# A two-helix minibinder for an Rrf2 family regulator

The binder covers a mostly helical surface of an Rrf2 family transcriptional regulator from Eubacteriales, where hydrophobic side chains lie among several arginines and acidic residues. It has 65 residues and meets this surface with two helices and the loop between them.

Target sequence: MKISTRGRYGLRAMIDLALHEDEGRVTLAGIAARQDLSLNYLESIFSALKRAGFVIGTAGAQGGYSLARPADQISLQSILEALEGDLSVFEEADIGSPIRAFLKQHVWDVIDREVENTLYATTLADMVKRIQLQESSAESSAL

Starting binder sequence: MSSSDLDDDEEAEEAIEEAEEILQRYRRQFQELQSSGGPFDVDELLDLIEEFWEAAQELSDEFDQ

Co-folded model of the target and the binder:
Amino acid sequence: MKISTRGRYGLRAMIDLALHEDEGRVTLAGIAARQDLSLNYLESIFSALKRAGFVIGTAGAQGGYSLARPADQISLQSILEALEGDLSVFEEADIGSPIRAFLKQHVWDVIDREVENTLYATTLADMVKRIQLQESSAESSAL
Amino acid sequence: MSSSDLDDDEEAEEAIEEAEEILQRYRRQFQELQSSGGPFDVDELLDLIEEFWEAAQELSDEFDQ
Repeated sequence: MKISTRGRYGLRAMIDLALHEDEGRVTLAGIAARQDLSLNYLESIFSALKRAGFVIGTAGAQGGYSLARPADQISLQSILEALEGDLSVFEEADIGSPIRAFLKQHVWDVIDREVENTLYATTLADMVKRIQLQESSAESSAL
Repeated sequence: MSSSDLDDDEEAEEAIEEAEEILQRYRRQFQELQSSGGPFDVDELLDLIEEFWEAAQELSDEFDQ
């Protein structure tokens, strides 16, 4: 299973919004330029994010976007669910085999839960902090 | 134990052991990513998750045969 382009671009865009929100108004054109994304595609993504309650948008050419919730309360999982739906390693109706049913319970469901735990534990605030650490590191050890 | 119990039990135990190895590798790599010393960006986290899903899918394919 792979995370879609929509999910990846949505996460990049939300992280960019969270990183720059304190610096002033953040427009989709600004995000698109910094992240090298199509503005039209980004508009589609933010329409979904606004419907899901993650962003507040202001209409008009002078408008911008902001987070609807604090960045430390927005998990990567919640963003991906809004854009992609369910994230599962193995998604299948009843297999009928005893060994497959056992593997589903003891292997696949465990793996799915571990991924969910990771994505729920990681917030936009965590990703912003990682970007800021990277920028500080570039000053002292340029590699 | 049933007439096929040895093969089924060994197969199930092998699958669990392989899954545990996959989970331990993923947890270790995720812990490294969470530290300030790991590579940064969201795409690297997502790539790690996709590698984990690929390993799980390969294990599933092994036992779907």

All structures, and all judgments of whether a swap strengthens, weakens or preserves binding, are computed rather than measured. Each variant is built on the running best, and its swaps carry forward only if it takes that place.

## Contacts along both helices

Here Y26D/V42L/A56G lowers predicted binding. The variant has no reliable pose, leaving only the old contacts as evidence. Binder Tyr26 lies against target Glu114 and hydrogen-bonds to Thr118, binder Val42 meets target Leu11 and Ile15, and binder Ala56 touches target Ile111. Aspartate may be repelled by Glu114, and glycine may loosen helix 2.

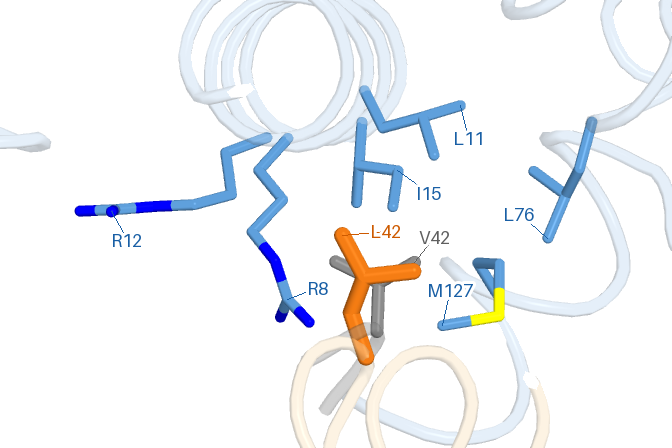
V42L beside target Arg8, Leu11, Arg12 and Ile15, with the old side chain gray, the new one orange and target residues blue. Only one of the repeated predictions is pictured each time, with dashes for its possible hydrogen bonds; the text counts only contacts that most of the models share.

After E11D/S36E/E50P, the binder is expected to hold the target more loosely than the running best does. Its placement is uncertain. Binder Glu11 and Ser36 make little contact, but Glu50 forms a salt bridge with target Arg8 and a hydrogen bond to the target's Ile3 backbone. Proline can make neither and probably distorts helix 2.

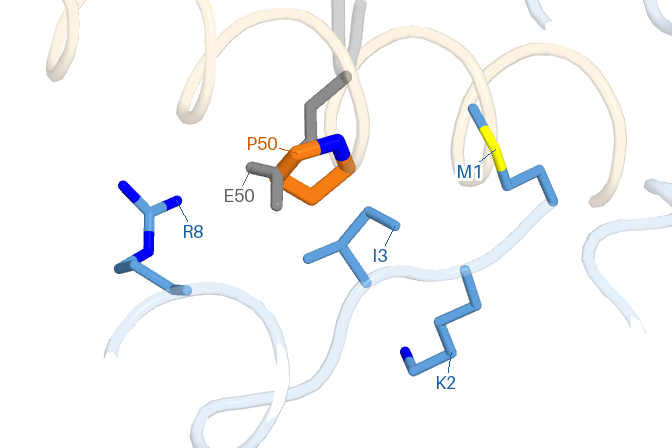
E50P near target Lys2, Ile3 and Arg8.

Applied to this binder, F30S/L45S/W53M is predicted to be detrimental to binding. No dependable complex emerges. Beforehand, binder Phe30 rests on target Thr118, Leu45 grazes the surface, and Trp53 covers target Met1, Ile3, Leu87, Val89 and Val115. Shrinking all three plausibly removes too much nonpolar surface.

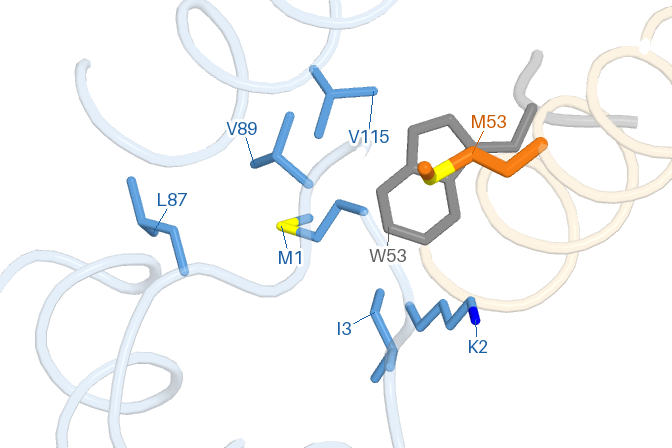
W53M among target Met1, Ile3, Leu87, Val89 and Val115.

Here A19T/G38E/W53Y raises predicted binding, and the variant becomes the running best. Binder Tyr53 keeps target Met1 and Val115, exchanges the tryptophan's other partners for Trp108 and Ile111, and hydrogen-bonds to Asp112. A ring with a polar tip seems well suited to this partly charged patch, though its effect is not isolated. On helix 1, binder Thr19 meets target Val110 instead of Val107, while Glu38 in the binder loop only brushes target Arg130.

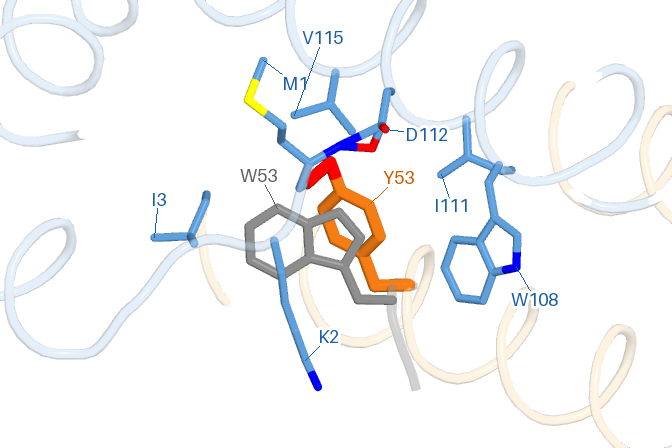
W53Y with target Met1, Trp108, Ile111, Asp112 and Val115.

## Around the binder loop

After R27L/L45M, the modelled grip is far looser than that of the running best. Binder Leu27 still touches target Glu114 but cannot form arginine's salt bridge, a likely cost. Binder Met45 settles against target Leu76, while helix 1 loses the contacts of Ala12 and Ile16 with target Phe102 and the hydrogen bond to target Thr118.

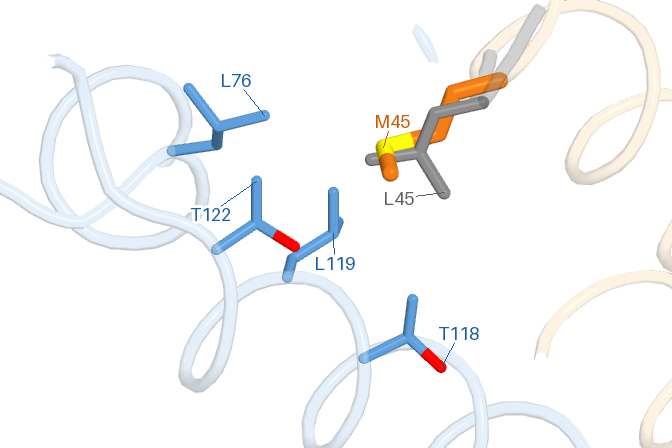
L45M beside target Leu76, Thr118, Leu119 and Thr122.

Q34N/G37K is predicted to be neutral for binding, and the running best stays. Binder residue 34 bonds to target Arg130 through its backbone, which asparagine preserves. Loop residue 37 finds no lasting partner as either glycine or lysine.

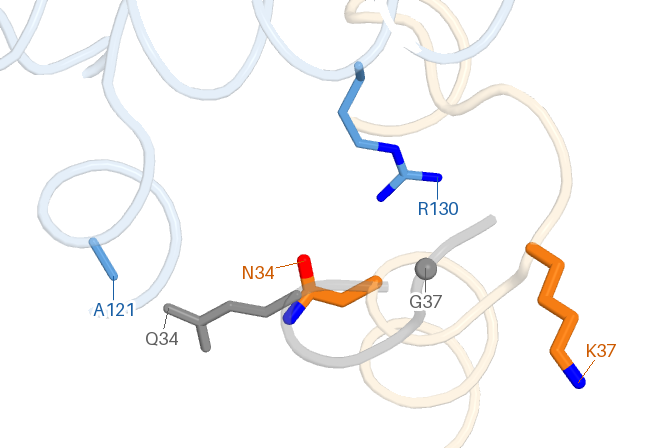
Q34N/G37K near target Ala121 and Arg130.

## Helix 2 and the target's N-terminal region

Here T19V/Q34N/L46F lowers computed binding. Binder Phe46 keeps leucine's contacts with target Ile3, Arg8 and Leu11 and adds Leu80. Binder Val19 shifts to target Val107, and binder Asn34 adds a hydrogen bond to target Arg130. These contacts do not explain the decline, though binder Asp43 loses its salt bridge to target Arg12 and binder Ile16 leaves target His106.

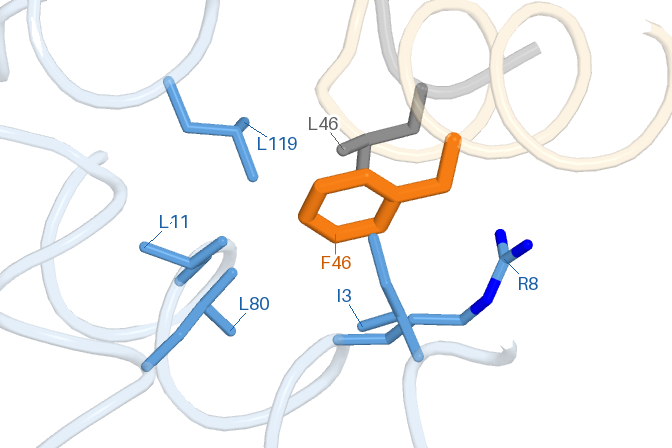
L46F among target Ile3, Arg8, Leu11 and Leu80.

After L46F/E50K/D64N, the binder is predicted to hold on more loosely than the running best. Binder Phe46 again reaches target Leu80, but Lys50 and Asn64 give up the salt bridges to target Arg8 and Arg100, respectively. The bridge to target Arg12 also goes. Removing acids opposite these arginines is a plausible cause.

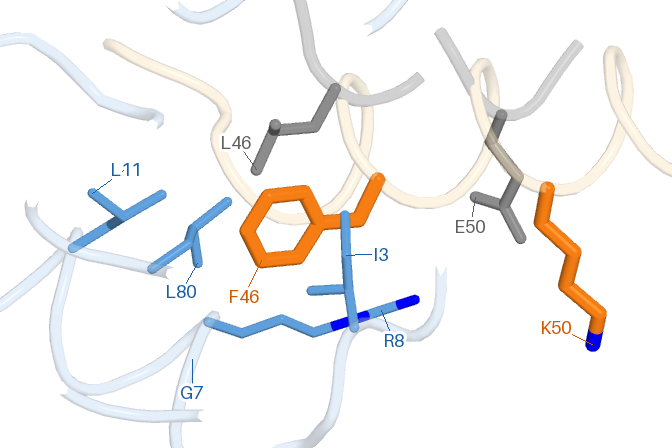
L46F/E50K beside target Ile3, Arg8, Leu11 and Leu80.

Applied to this binder, L46F/Y53L/A56V is predicted to be severely detrimental. The binder cannot be placed with confidence. Leucine lacks the hydroxyl that links binder Tyr53 to target Asp112, and a branched valine may crowd target Trp108 and Ile111, where binder Ala56 sits.

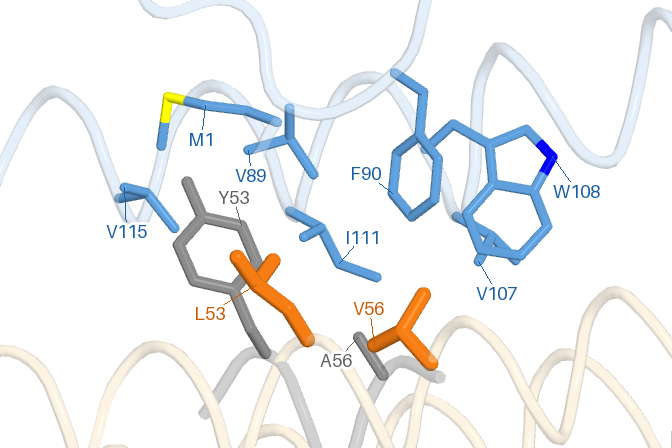
Y53L/A56V near target Met1, Trp108, Ile111 and Val115.

Here L46I/Y53H sharply lowers predicted binding. Binder Ile46 retains leucine's partners, whereas His53 touches only target Val89, abandoning tyrosine's packing and its bond to target Asp112. That makes position 53 the likelier source of the loss.

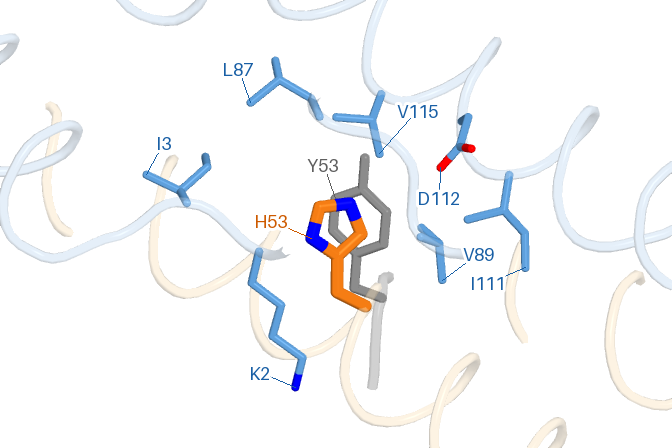
Y53H with target Val89, Ile111, Asp112 and Val115.

After Y26P/Q34M/L46F, the expected hold is far weaker than that of the running best. There is no trustworthy pose to inspect. Proline removes the binder ring facing target Glu114 and Thr118 and probably kinks helix 1, so this result says little about the other two swaps.

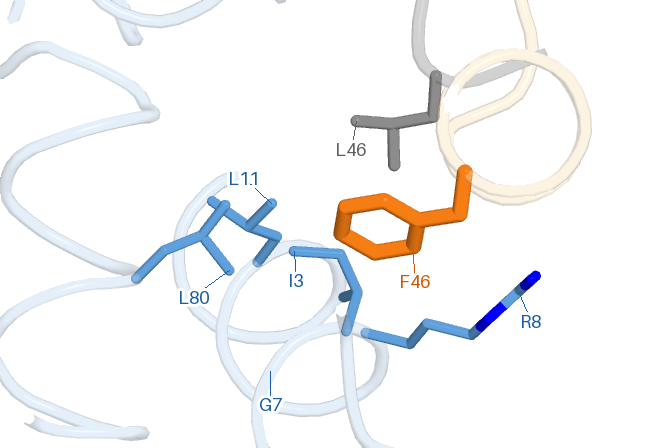
L46F near target Ile3, Gly7, Arg8, Leu11 and Leu80.

## The target's helical face from Phe102 to Thr118

A15V is predicted to be beneficial for binding and joins the running best. Binder Ala15 touches target Phe102, and valine also reaches Leu103. Because the swap comes alone, the gain is its own, probably from fuller coverage of this hydrophobic patch.

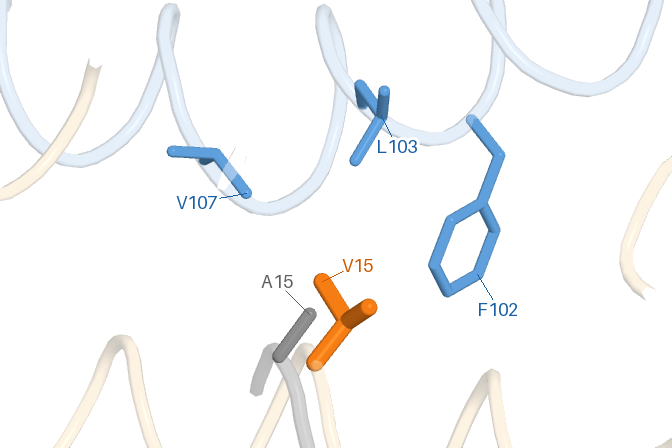
A15V beside target Phe102, Leu103 and Val107.

Here I49Y/Y53G greatly lowers modelled binding. The pose shifts, and binder Gly53 only grazes target Met1. Binder Tyr49 keeps target Val115 and trades Leu119 for Ile3 and Val89, while helix 1 loses contacts with target Phe102, His106 and Val110. A tyrosine one turn away apparently cannot replace Tyr53.

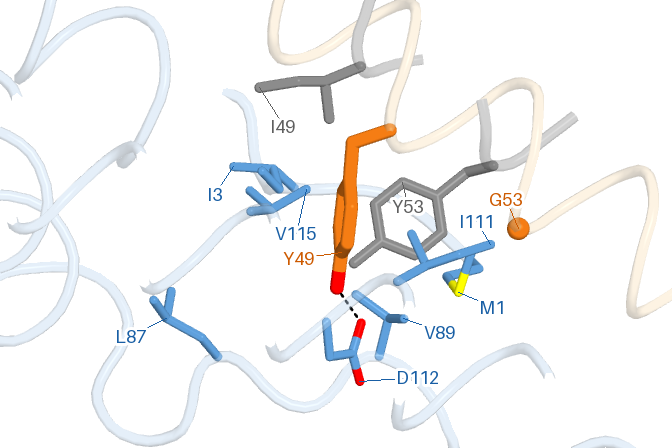
I49Y/Y53G among target Met1, Ile3, Val89, Asp112 and Val115.

After V15R/I49M/A56H, the binder is expected to hold on far more loosely than the running best. No well-defined complex results. All three positions face hydrophobic target residues, with binder Ile49 resting on target Val115 and Leu119. A charge at 15 and a bulky ring at 56 probably fit poorly.

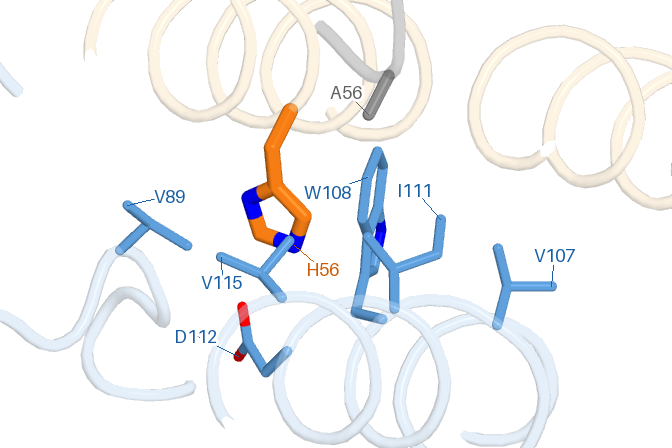
A56H near target Val107, Trp108 and Ile111.

Applied to this binder, Y26F/F52A is predicted to improve binding, and both swaps carry forward. Binder Phe26 lies against target Glu114 and Thr118 without the old hydrogen bond. Binder Ala52 gives up contacts with target Ile111, Glu114 and Val115, but binder Thr19 and Ile22 now reach Ile111, and binder Leu23 reaches target Val110. Removing the large ring may let helix 1 settle closer.

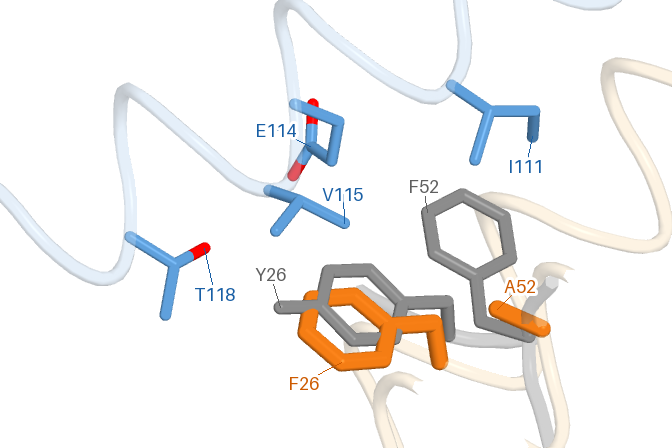
Y26F/F52A with target Ile111, Glu114, Val115 and Thr118.

## The ends and middle of the interface

Here A12E/Q34M/L59I raises computed binding, giving a new running best. Binder Met34 replaces a backbone hydrogen bond with packing against target Asp126, Met127 and Arg130. Nearby, binder Phe30, Glu38 and Phe40 gain contacts with target Thr122, Arg130 and Ile131, respectively. Binder Glu12 stays on target Phe102 and binder Ile59 largely withdraws from target Val107, so the region around Met34 is the likeliest source of the gain.

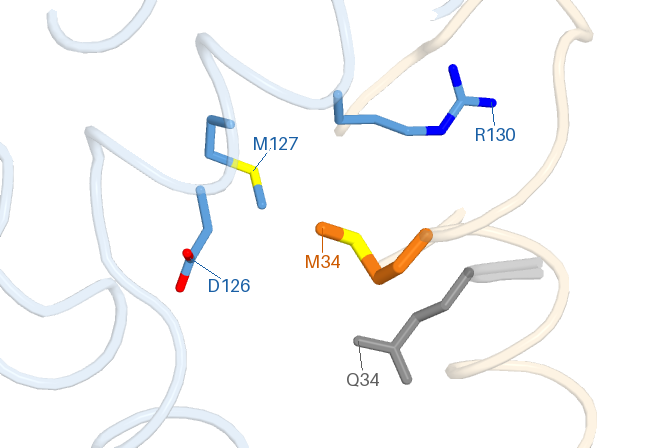
Q34M beside target Asp126, Met127 and Arg130.

After F26H/Y53N, the predicted grip is much looser than that of the running best. Binder His26 hydrogen-bonds to target Thr118, and binder Asn53 to the target's Met1 backbone. However, both positions lose their packing, the bond to target Asp112 goes, and binder Phe30, Met34 and Phe40 shed contacts. The new polar bonds seem a poor exchange for buried rings.

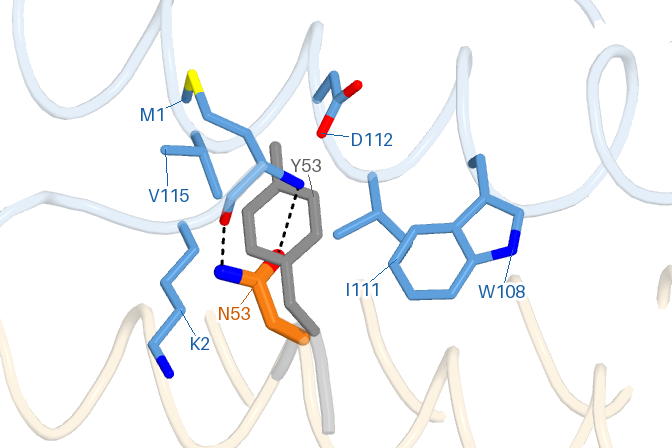
Y53N near target Met1, Trp108, Ile111 and Asp112.

L46F/E50D/S60T is predicted to be neutral for binding and is not kept. Binder Phe46 adds contact with target Arg12, and binder Thr60 with target Val107. The shorter binder Asp50 keeps the salt bridge to target Arg8 but no longer reaches Lys2 or Ile3, and binder Asp43 and Asp47 lose their bridges to Arg8. Gains and losses may cancel.

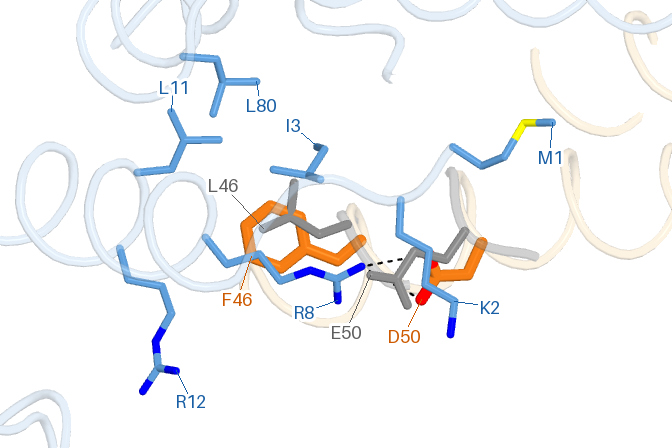
L46F/E50D among target Lys2, Ile3, Arg8, Leu11 and Arg12.

## The whole interface

The best design overall carries A12E/A15V/A19T/Y26F/Q34M/G38E/F52A/W53Y/L59I. It is predicted to bind far better than the starting binder, and its interface is modelled with confidence.

Final binder sequence: MSSSDLDDDEEEEEVIEETEEILQRFRRQFQELMSSGEPFDVDELLDLIEEAYEAAQEISDEFDQ

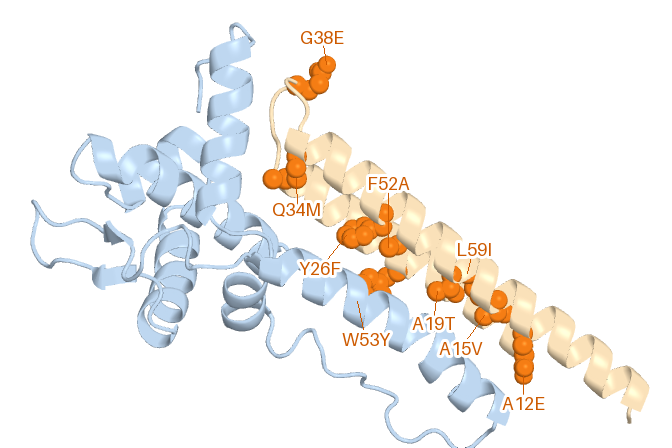
The final complex, with the target pale blue, the binder pale orange and side chains that differ from the start as orange spheres.

On binder helix 1, the predictions favor valine at 15 against target Phe102, phenylalanines at 26 and 30 over target Thr118, arginine at 27 opposite target Glu114, and methionine at 34 beside target Met127. The binder loop offers backbone hydrogen bonds to target Arg130.

On helix 2, they favor tyrosine at 53, which combines hydrophobic packing with a bond to target Asp112, and small side chains at 52 and 56. Aliphatic residues at 42, 46 and 49 cover the patch around target Ile3 and Leu11, while acids at 43, 47, 50 and 64 pair with target Arg8 and Arg100.

The predictions argue against helical prolines, removing the charges at binder 27, 50 and 64, and replacing Tyr53 with a smaller residue. Phenylalanine at 46 appears in no improved variant. Only Val15 is tested alone, so the other preferences are inferred from combined swaps and modelled contacts.